# Side-chain recognition between a nanobody and YvaP

The target is the putative HTH-type transcriptional regulator YvaP from Maritalea.

Target sequence: MIKIDPAEFYADDVLTCPVAAAVQTFSGKWKPILLHMLCERQMHFAQIDRALPKASKKVLTEQLRELEADGLITRTPTDERRVRVIYALSATGEKLAPILVQLYVWQKSRENEALTEAA

Starting nanobody, numbered sequentially along the chain: QVQLVETGGGLVQPGGSLRLSCTASGFTFVNFFMNWVRQAPGKGLEWLSRISFLGLHAKYADSVKGRFTISRDNAKNTLYLQMNSLQPDDTAVYFCARSLHAYSDSIGDLGSWGQGTQVTVSS

Predicted starting complex, target first:
């Protein structure tokens, strides 16, 4: 349980919370999904696109660009033709990965409890 | 304190099977890619297999691909190696180890190690 000290959340007359700031870094519909997929393996864009058919290529490109700009993922050209790139977690993104995995585990536990109550 | 304890080794005939277990304690198991490594008599360390945090992706050395299967049970903090079609060349001490970072399959990128379990494949 986090102890709340209101003074910690008012810096320069701006409400801040490190947990809230961290969540905003990867919030939204696609960024958590993209990061979670990359926790398990590196992927080319075509693999990501195929895995997420309801997202347009433009949306995926923009989301991946934002994640790279935030330093959470890297783009590495392939050695063969430099036409395709591999997306992977950066060193910073690798530090975030265990946290994302724990969110996954926590959410699955909640889903199991909901199913047990419905039965 | 980080501990990894391998069990399940033993003597088996060629063509036989064994299932190794590695029980982890002292760290949050699900937060690490896990690995199996072996050392045959008089040989260096050989990386065999790696499994991702949730067990959704595994990678294998060519020497064991198709015969060995890595798996994990995060609820039991246990890593497994199912070894099938064992041959005398599989005789070795088998170790589990955790990765220092994701995607790594190099011996130099492995952190804490177990004490190992002996597998002997002999007639």
């Amino acid at each position: 349980m986090i102890k709340i000290d209101p003074a910690e959340f008012y810096a320069d007359d701006v409400l801040t919370c490190p947990v809230a700031a961290a969540v905003q870094t990867f919030s939204g519909k696609w960024k958590p999904i993209l990061l979670h997929m990359l926790c398990e393996r590196q992927m080319h864009f075509a693999q990501i696109d195929r895995a997420l058919p309801k997202a347009s290529k433009k949306v995926l490109t923009e989301q991946l660009r934002e994640l790279e700009a935030d330093g959470l993922i890297t783009r590495t050209p392939t050695d063969e033709r430099r036409v395709r790139v591999i997306y992977a977690l950066s060193a910073t993104g690798e530090k975030l990965a265990p946290i994302l995995v724990q969110l996954y585990v926590w959410q699955k536990s909640r889903e199991n409890e909901a199913l047990t109550e419905a039965a | 304190q980080v501990q990894l304890v391998e069990t399940g080794g033993g003597l088996v005939q060629p063509g036989g099977s064994l299932r190794l277990s590695c029980t982890a304690s002292g760290f949050t198991f699900v937060n690490f890619f896990m690995n199996w490594v072996r050392q045959a008599p008089g040989k260096g360390l050989e990386w065999l297999s790696r499994i991702s945090f949730l067990g959704l992706h595994a990678k294998y050395a060519d020497s064991v691909k198709g015969r060995f299967t890595i798996s994990r049970d995060n609820a039991k903090n246990t890593l497994y190696l199912q070894m099938n079609s064992l041959q005398p060349d599989d005789t070795a001490v088998y170790f589990c180890a955790r990765s220092l970072h994701a995607y790594s399959d190099s011996i130099g990128d492995l952190g804490s190690w177990g004490q190992g379990t002996q597998v002997t494949v002999s007639s």

All structures and effects on binding described here come from computational prediction, not from experiment.

## 1. Phe33 to Tyr

The first candidate changes the binder's Phe33 to Tyr, adding a hydroxyl to a CDR1 ring that only grazes target Cys39 and Glu40. Computed binding goes down sharply. The complex can no longer be modelled with confidence, and the faint original contacts do not explain why. The starting design remains the baseline.

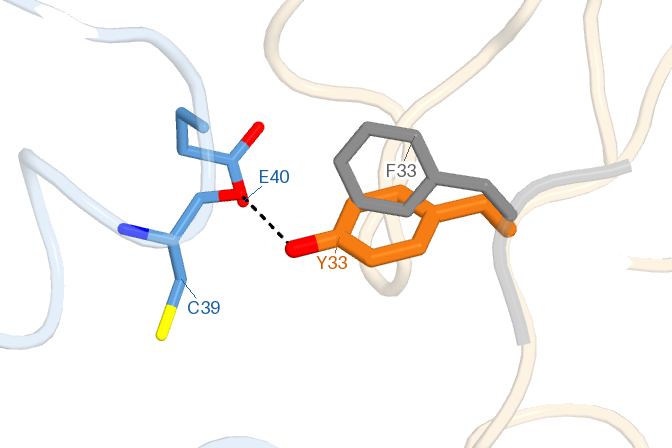
Binder Phe33 to Tyr beside target Cys39 and Glu40, with the old side chain gray, the new one orange and target residues blue. Dashes in these pictures mark polar contacts in a single prediction; the description keeps to bonds found in a majority of the models.

## 2. Ser52 to His

In CDR2, binder Ser52 lies against target Glu40 and hydrogen-bonds to it. Mutation to His is predicted to destabilize the complex severely and is discarded. No reliable binding geometry emerges. An imidazole ring probably cannot fit where the small serine hydroxyl reaches the glutamate.

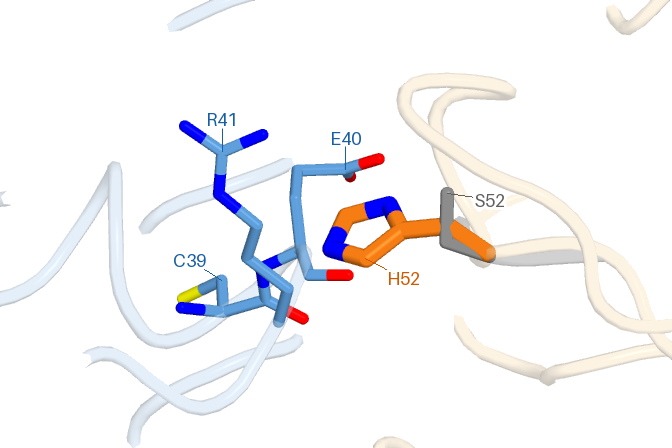
Binder Ser52 to His, laid onto the baseline pose, with target Cys39, Glu40 and Arg41.

## 3. Leu54 to His

Binder Leu54, also in CDR2, makes a backbone hydrogen bond to target Glu40 and rests against both that residue and Tyr104. Histidine here is expected to reduce affinity greatly, so leucine stays. The candidate's placement is uncertain, but a polar ring may be a poor partner for the largely nonpolar helix surface around target Tyr104.

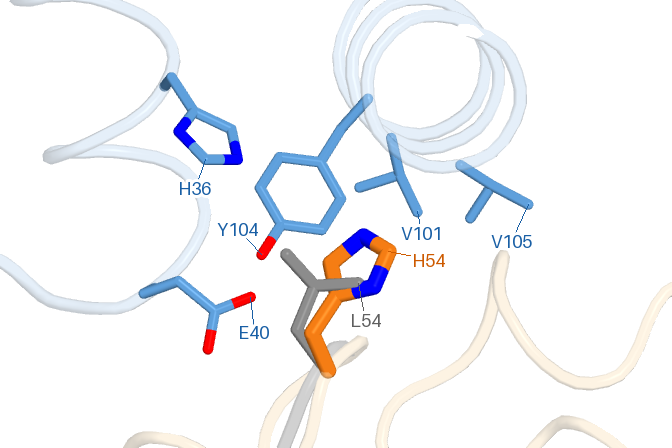
Binder Leu54 to His, laid onto the baseline pose, with target Glu40, Val101 and Tyr104.

## 4. Tyr103 to Asp

This mutation puts Asp in place of binder Tyr103, a CDR3 residue that hydrogen-bonds to the backbone of target Leu38 and Leu89 and contacts Arg41, Gln42, Ala88 and Leu89. It is predicted to be very harmful and is dropped. No dependable structure results. Aspartate is probably too short to span this site, and it brings a charge that is costly to shield from water.

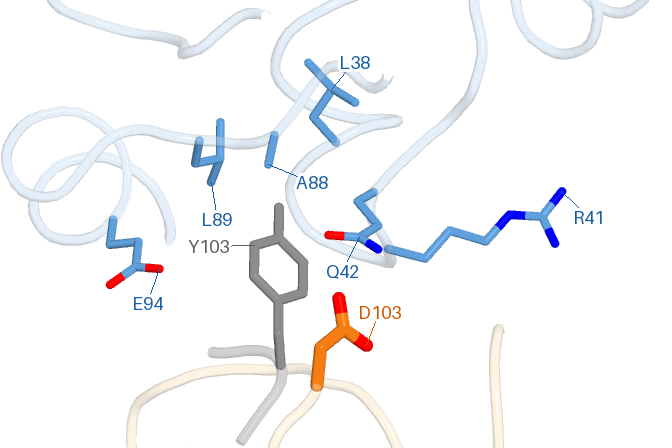
Binder Tyr103 to Asp among target Leu38, Arg41, Gln42, Ala88 and Leu89.

## 5. Phe53 to Ile and Tyr103 to Phe

Two binder aromatics change together. Phe53, which covers target Cys39, Ala97 and Val101 from CDR2, becomes Ile, while Tyr103, bonded to the target backbone, becomes Phe. Computed binding falls steeply, and the baseline holds. With no trustworthy pose, the cause could be the lost ring at position 53, the lost hydrogen-bonding hydroxyl at 103, or both.

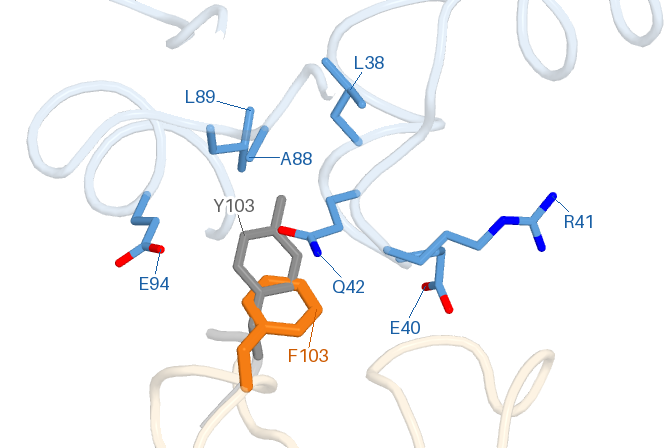
Binder Tyr103 to Phe with target Leu38, Arg41, Gln42 and Leu89.

## 6. His57 to Tyr and His101 to Arg

Binder His57 in CDR2 leans on target Glu40 and Arg41, while binder His101 in CDR3 only brushes target Glu94. Replacing them with Tyr and Arg, respectively, is predicted to be about neutral, and neither mutation is kept. Tyr57 retains only the contact with target Arg41, and Arg101 still hardly reaches target Glu94. A nearby opposite charge apparently offers little without close pairing, although the two effects could also cancel.

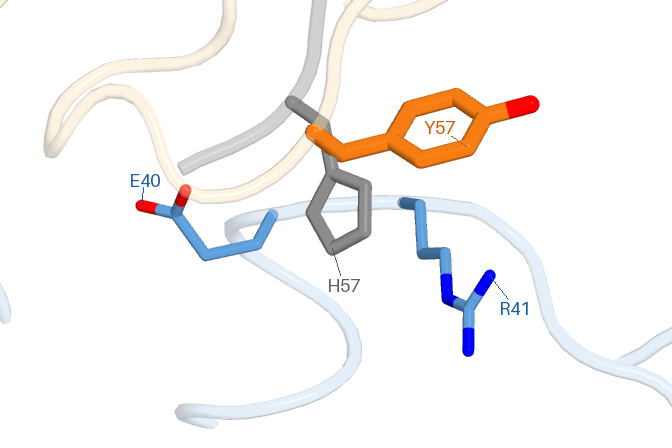
Binder His57 to Tyr beside target Glu40 and Arg41.

## 7. Ala102 to Leu

Binder Ala102 in CDR3 makes only marginal contact with target Glu94. Mutation to Leu is expected to enhance affinity, and this candidate becomes the baseline. Leu102 settles against target Glu94 and forms a backbone hydrogen bond to it, while binder Phe33 gains firmer contact with target Glu40. The larger side chain likely fills space beside the glutamate's methylene groups, helping the neighbouring loops to seat more closely.

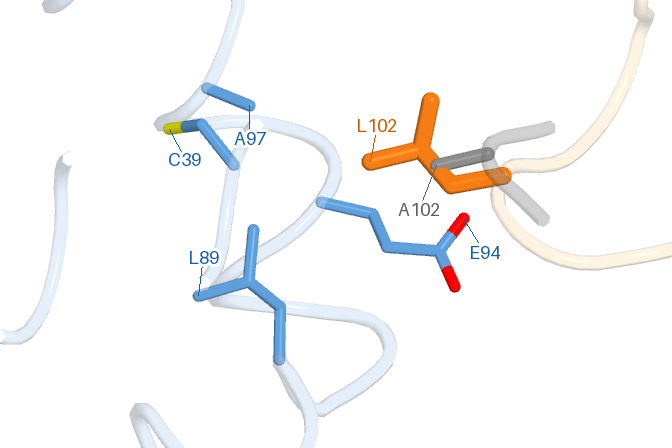
Binder Ala102 to Leu with target Cys39, Leu89, Glu94 and Ala97.

## 8. Phe33 to Tyr alongside Leu102

Binder Phe33, now resting against target Cys39 and Glu40, again becomes Tyr. This time computed binding goes up, and the mutation is carried forward. Tyr33 hydrogen-bonds to the backbone of both target residues and stays in contact with Cys39. Only binder Leu102 distinguishes this candidate from the first, so it plausibly positions the ring where a hydroxyl can find partners. The value of a mutation can thus depend on another loop.

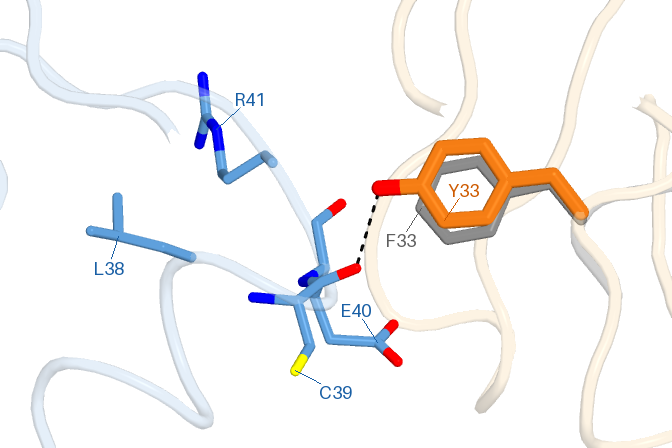
Binder Phe33 to Tyr with target Leu38, Cys39, Glu40 and Arg41.

## 9. Leu54 to Phe and Gly55 to Glu

Binder Leu54, touching target Glu40 and Tyr104, becomes Phe, and its neighbour Gly55, scarcely in reach of target Glu40, becomes Glu. The pair is predicted to destabilize the complex and is not retained. Phe54 keeps the leucine's contacts and adds target Val101, while Glu55 remains peripheral, so lost contacts are not the explanation. Repulsion from target Glu40, loss of glycine's backbone freedom or the bulkier ring could each contribute.

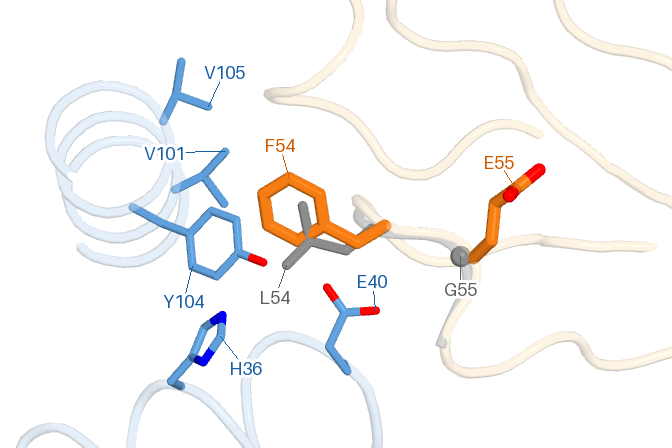
Binder Leu54 to Phe and Gly55 to Glu with target Glu40, Val101 and Tyr104.

## 10. His57 to Asp and Leu102 to Ile

Here binder His57, lying against target Arg41, becomes Asp, and binder Leu102, engaged with target Glu94, becomes Ile. Together they are predicted to be helpful, and both join the baseline. Asp57 stays against target Arg41, where its negative charge is probably welcome. Ile102 preserves the packing and backbone bond to target Glu94 and also reaches target Leu89, against which binder Tyr103 no longer packs. The gain cannot be assigned to either mutation alone.

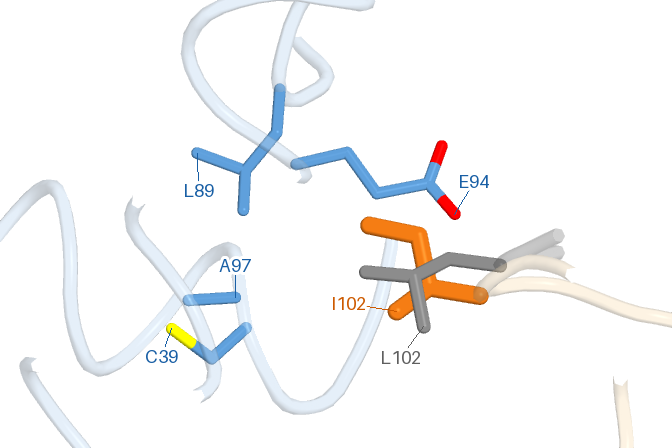
Binder Leu102 to Ile with target Cys39, Leu89, Glu94 and Ala97.

## 11. Ser52 to Tyr

Tyrosine replaces binder Ser52, the hydrogen-bond partner of target Glu40. A large drop in computed binding follows, and serine is retained. No credible bound arrangement is found. Tyrosine carries its hydroxyl much farther from the backbone, so, as with histidine, crowding is the likely problem.

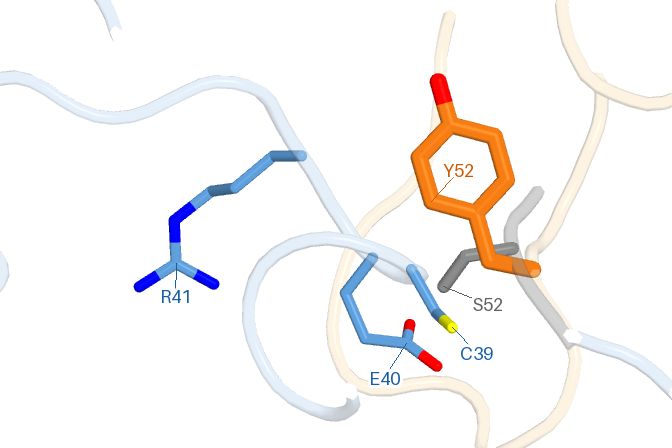
Binder Ser52 to Tyr with target Cys39, Glu40 and Arg41.

## 12. Phe53 to Trp

Binder Phe53 sits on target Cys39, Ala97 and Val101, with a backbone hydrogen bond to Glu40. Enlarging it to Trp is expected to reduce affinity markedly, leaving the baseline unchanged. Trp53 touches all four residues and hydrogen-bonds to Glu40, and binder Leu56 gains a backbone bond to target Arg41. However, binder Asn31 and Leu54 lose their packing against target Gln102 and Tyr104, respectively. The indole may wedge these neighbours away from the helix.

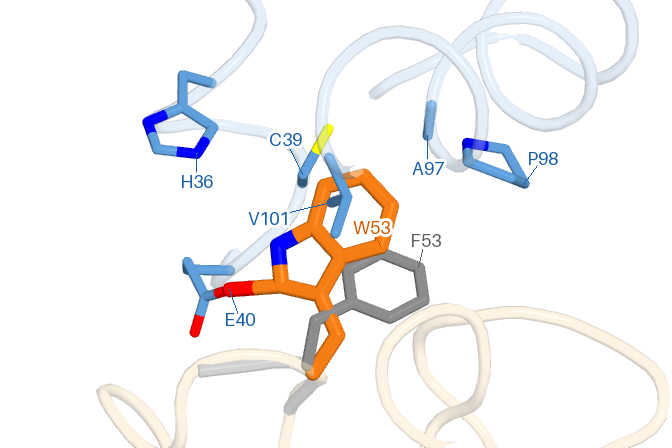
Binder Phe53 to Trp with target Cys39, Glu40, Ala97 and Val101.

## 13. Asp57 to Leu

Binder Asp57, next to target Arg41, becomes the similarly branched but nonpolar Leu. The mutation is predicted to be strongly harmful and is set aside. The binder's position becomes uncertain. Since His, Tyr and Asp are all accommodated here, this charged patch seems to need a partner with some polar character.

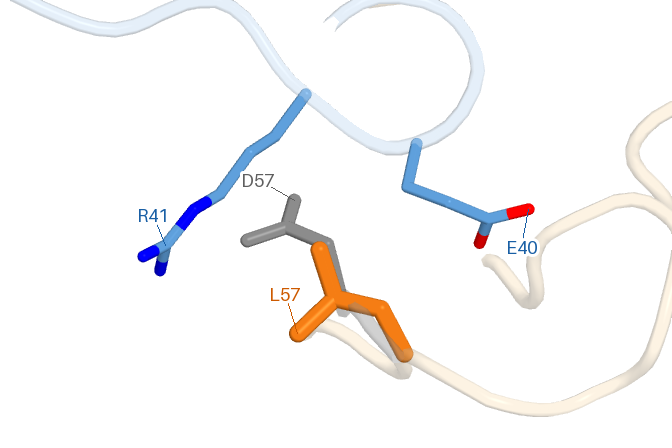
Binder Asp57 to Leu beside target Glu40 and Arg41.

## 14. Phe53 to Leu and Ile102 to Val

This candidate trims binder Phe53, on target Cys39, Ala97 and Val101, to Leu, and binder Ile102, on target Leu89 and Glu94, to Val. Computed binding goes down substantially, so neither is adopted. Leu53 reaches only target Val101, Val102 only target Glu94, and both lose their backbone hydrogen bonds. Binder Asn31 also stops packing against target Gln102. The smaller side chains probably underfill the interface, though their separate effects are unknown.

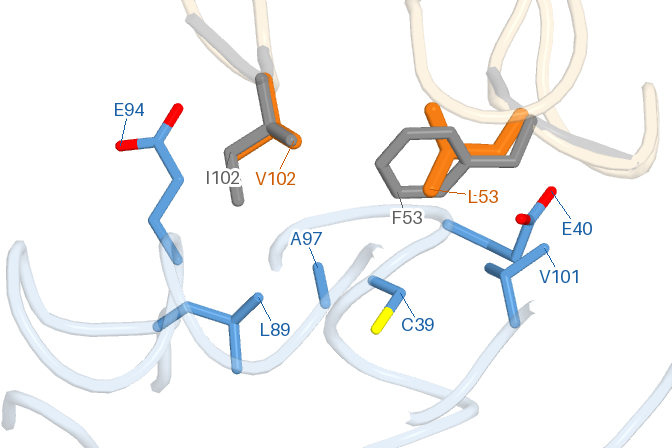
Binder Phe53 to Leu and Ile102 to Val with target Cys39, Leu89, Glu94, Ala97 and Val101.

## 15. Ser52 to Tyr and Asp57 to Glu

Binder Ser52, bonded to target Glu40, becomes Tyr, while binder Asp57, against target Arg41, lengthens to Glu. The combination is predicted to destabilize the complex greatly and is rejected. It yields no convincing pose. Tyr52 alone is similarly damaging in candidate 11, so little can be inferred about Glu57.

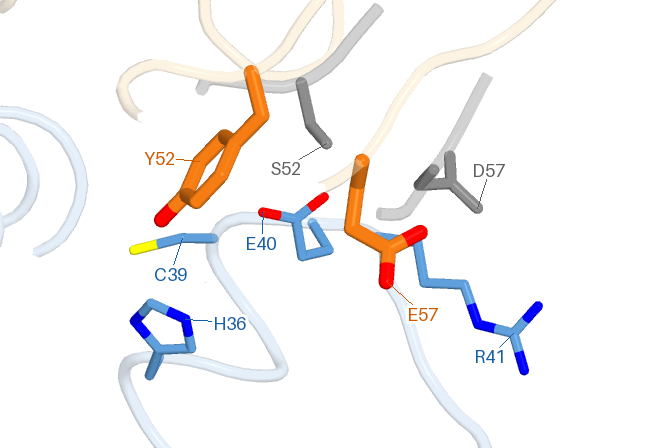
Binder Ser52 to Tyr and Asp57 to Glu with target His36, Cys39, Glu40 and Arg41.

## What the target favors

Candidate 10 is the best overall, with far better predicted binding than the start. Its net mutations are Phe33 to Tyr, His57 to Asp and Ala102 to Ile.

Final sequence: QVQLVETGGGLVQPGGSLRLSCTASGFTFVNFYMNWVRQAPGKGLEWLSRISFLGLDAKYADSVKGRFTISRDNAKNTLYLQMNSLQPDDTAVYFCARSLHIYSDSIGDLGSWGQGTQVTVSS

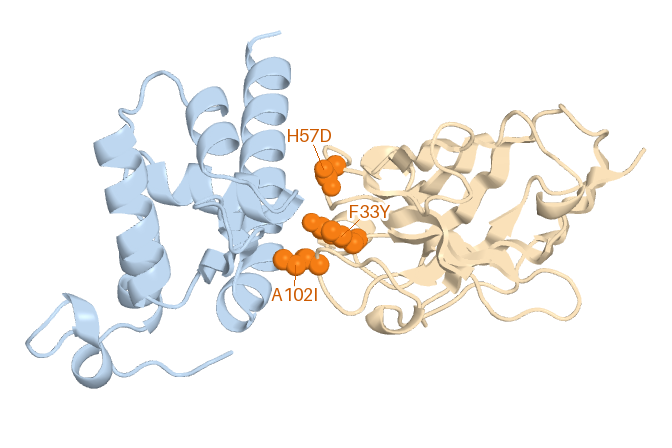
The final complex, with the target pale blue, the binder pale orange and side chains that differ from the start as orange spheres.

The predictions favor a binder that surrounds target Glu40 with hydrogen bonds, from a small Ser52 and the backbone of CDR2 residues 53, 54 and 56. Two binder tyrosines engage the target backbone: Tyr103 at Leu38 and Leu89, and Tyr33 at Cys39 and Glu40. Tyr33 is favored with Leu or Ile at binder position 102, against target Glu94, but not with Ala.

Along the target helix from Ala97 to Tyr104, the favored binder presents nonpolar Val30, Phe53 and Leu54, with Asn31 hydrogen-bonding to target Gln102. Binder position 57 is best kept polar, and perhaps acidic, opposite target Arg41.

On the binder, the predictions argue against bulk at 52, Trp at 53, His at 54, Leu at 57 and Asp at 103. Smaller aliphatic residues at 53 also appear unfavorable, although that evidence comes only from paired mutations.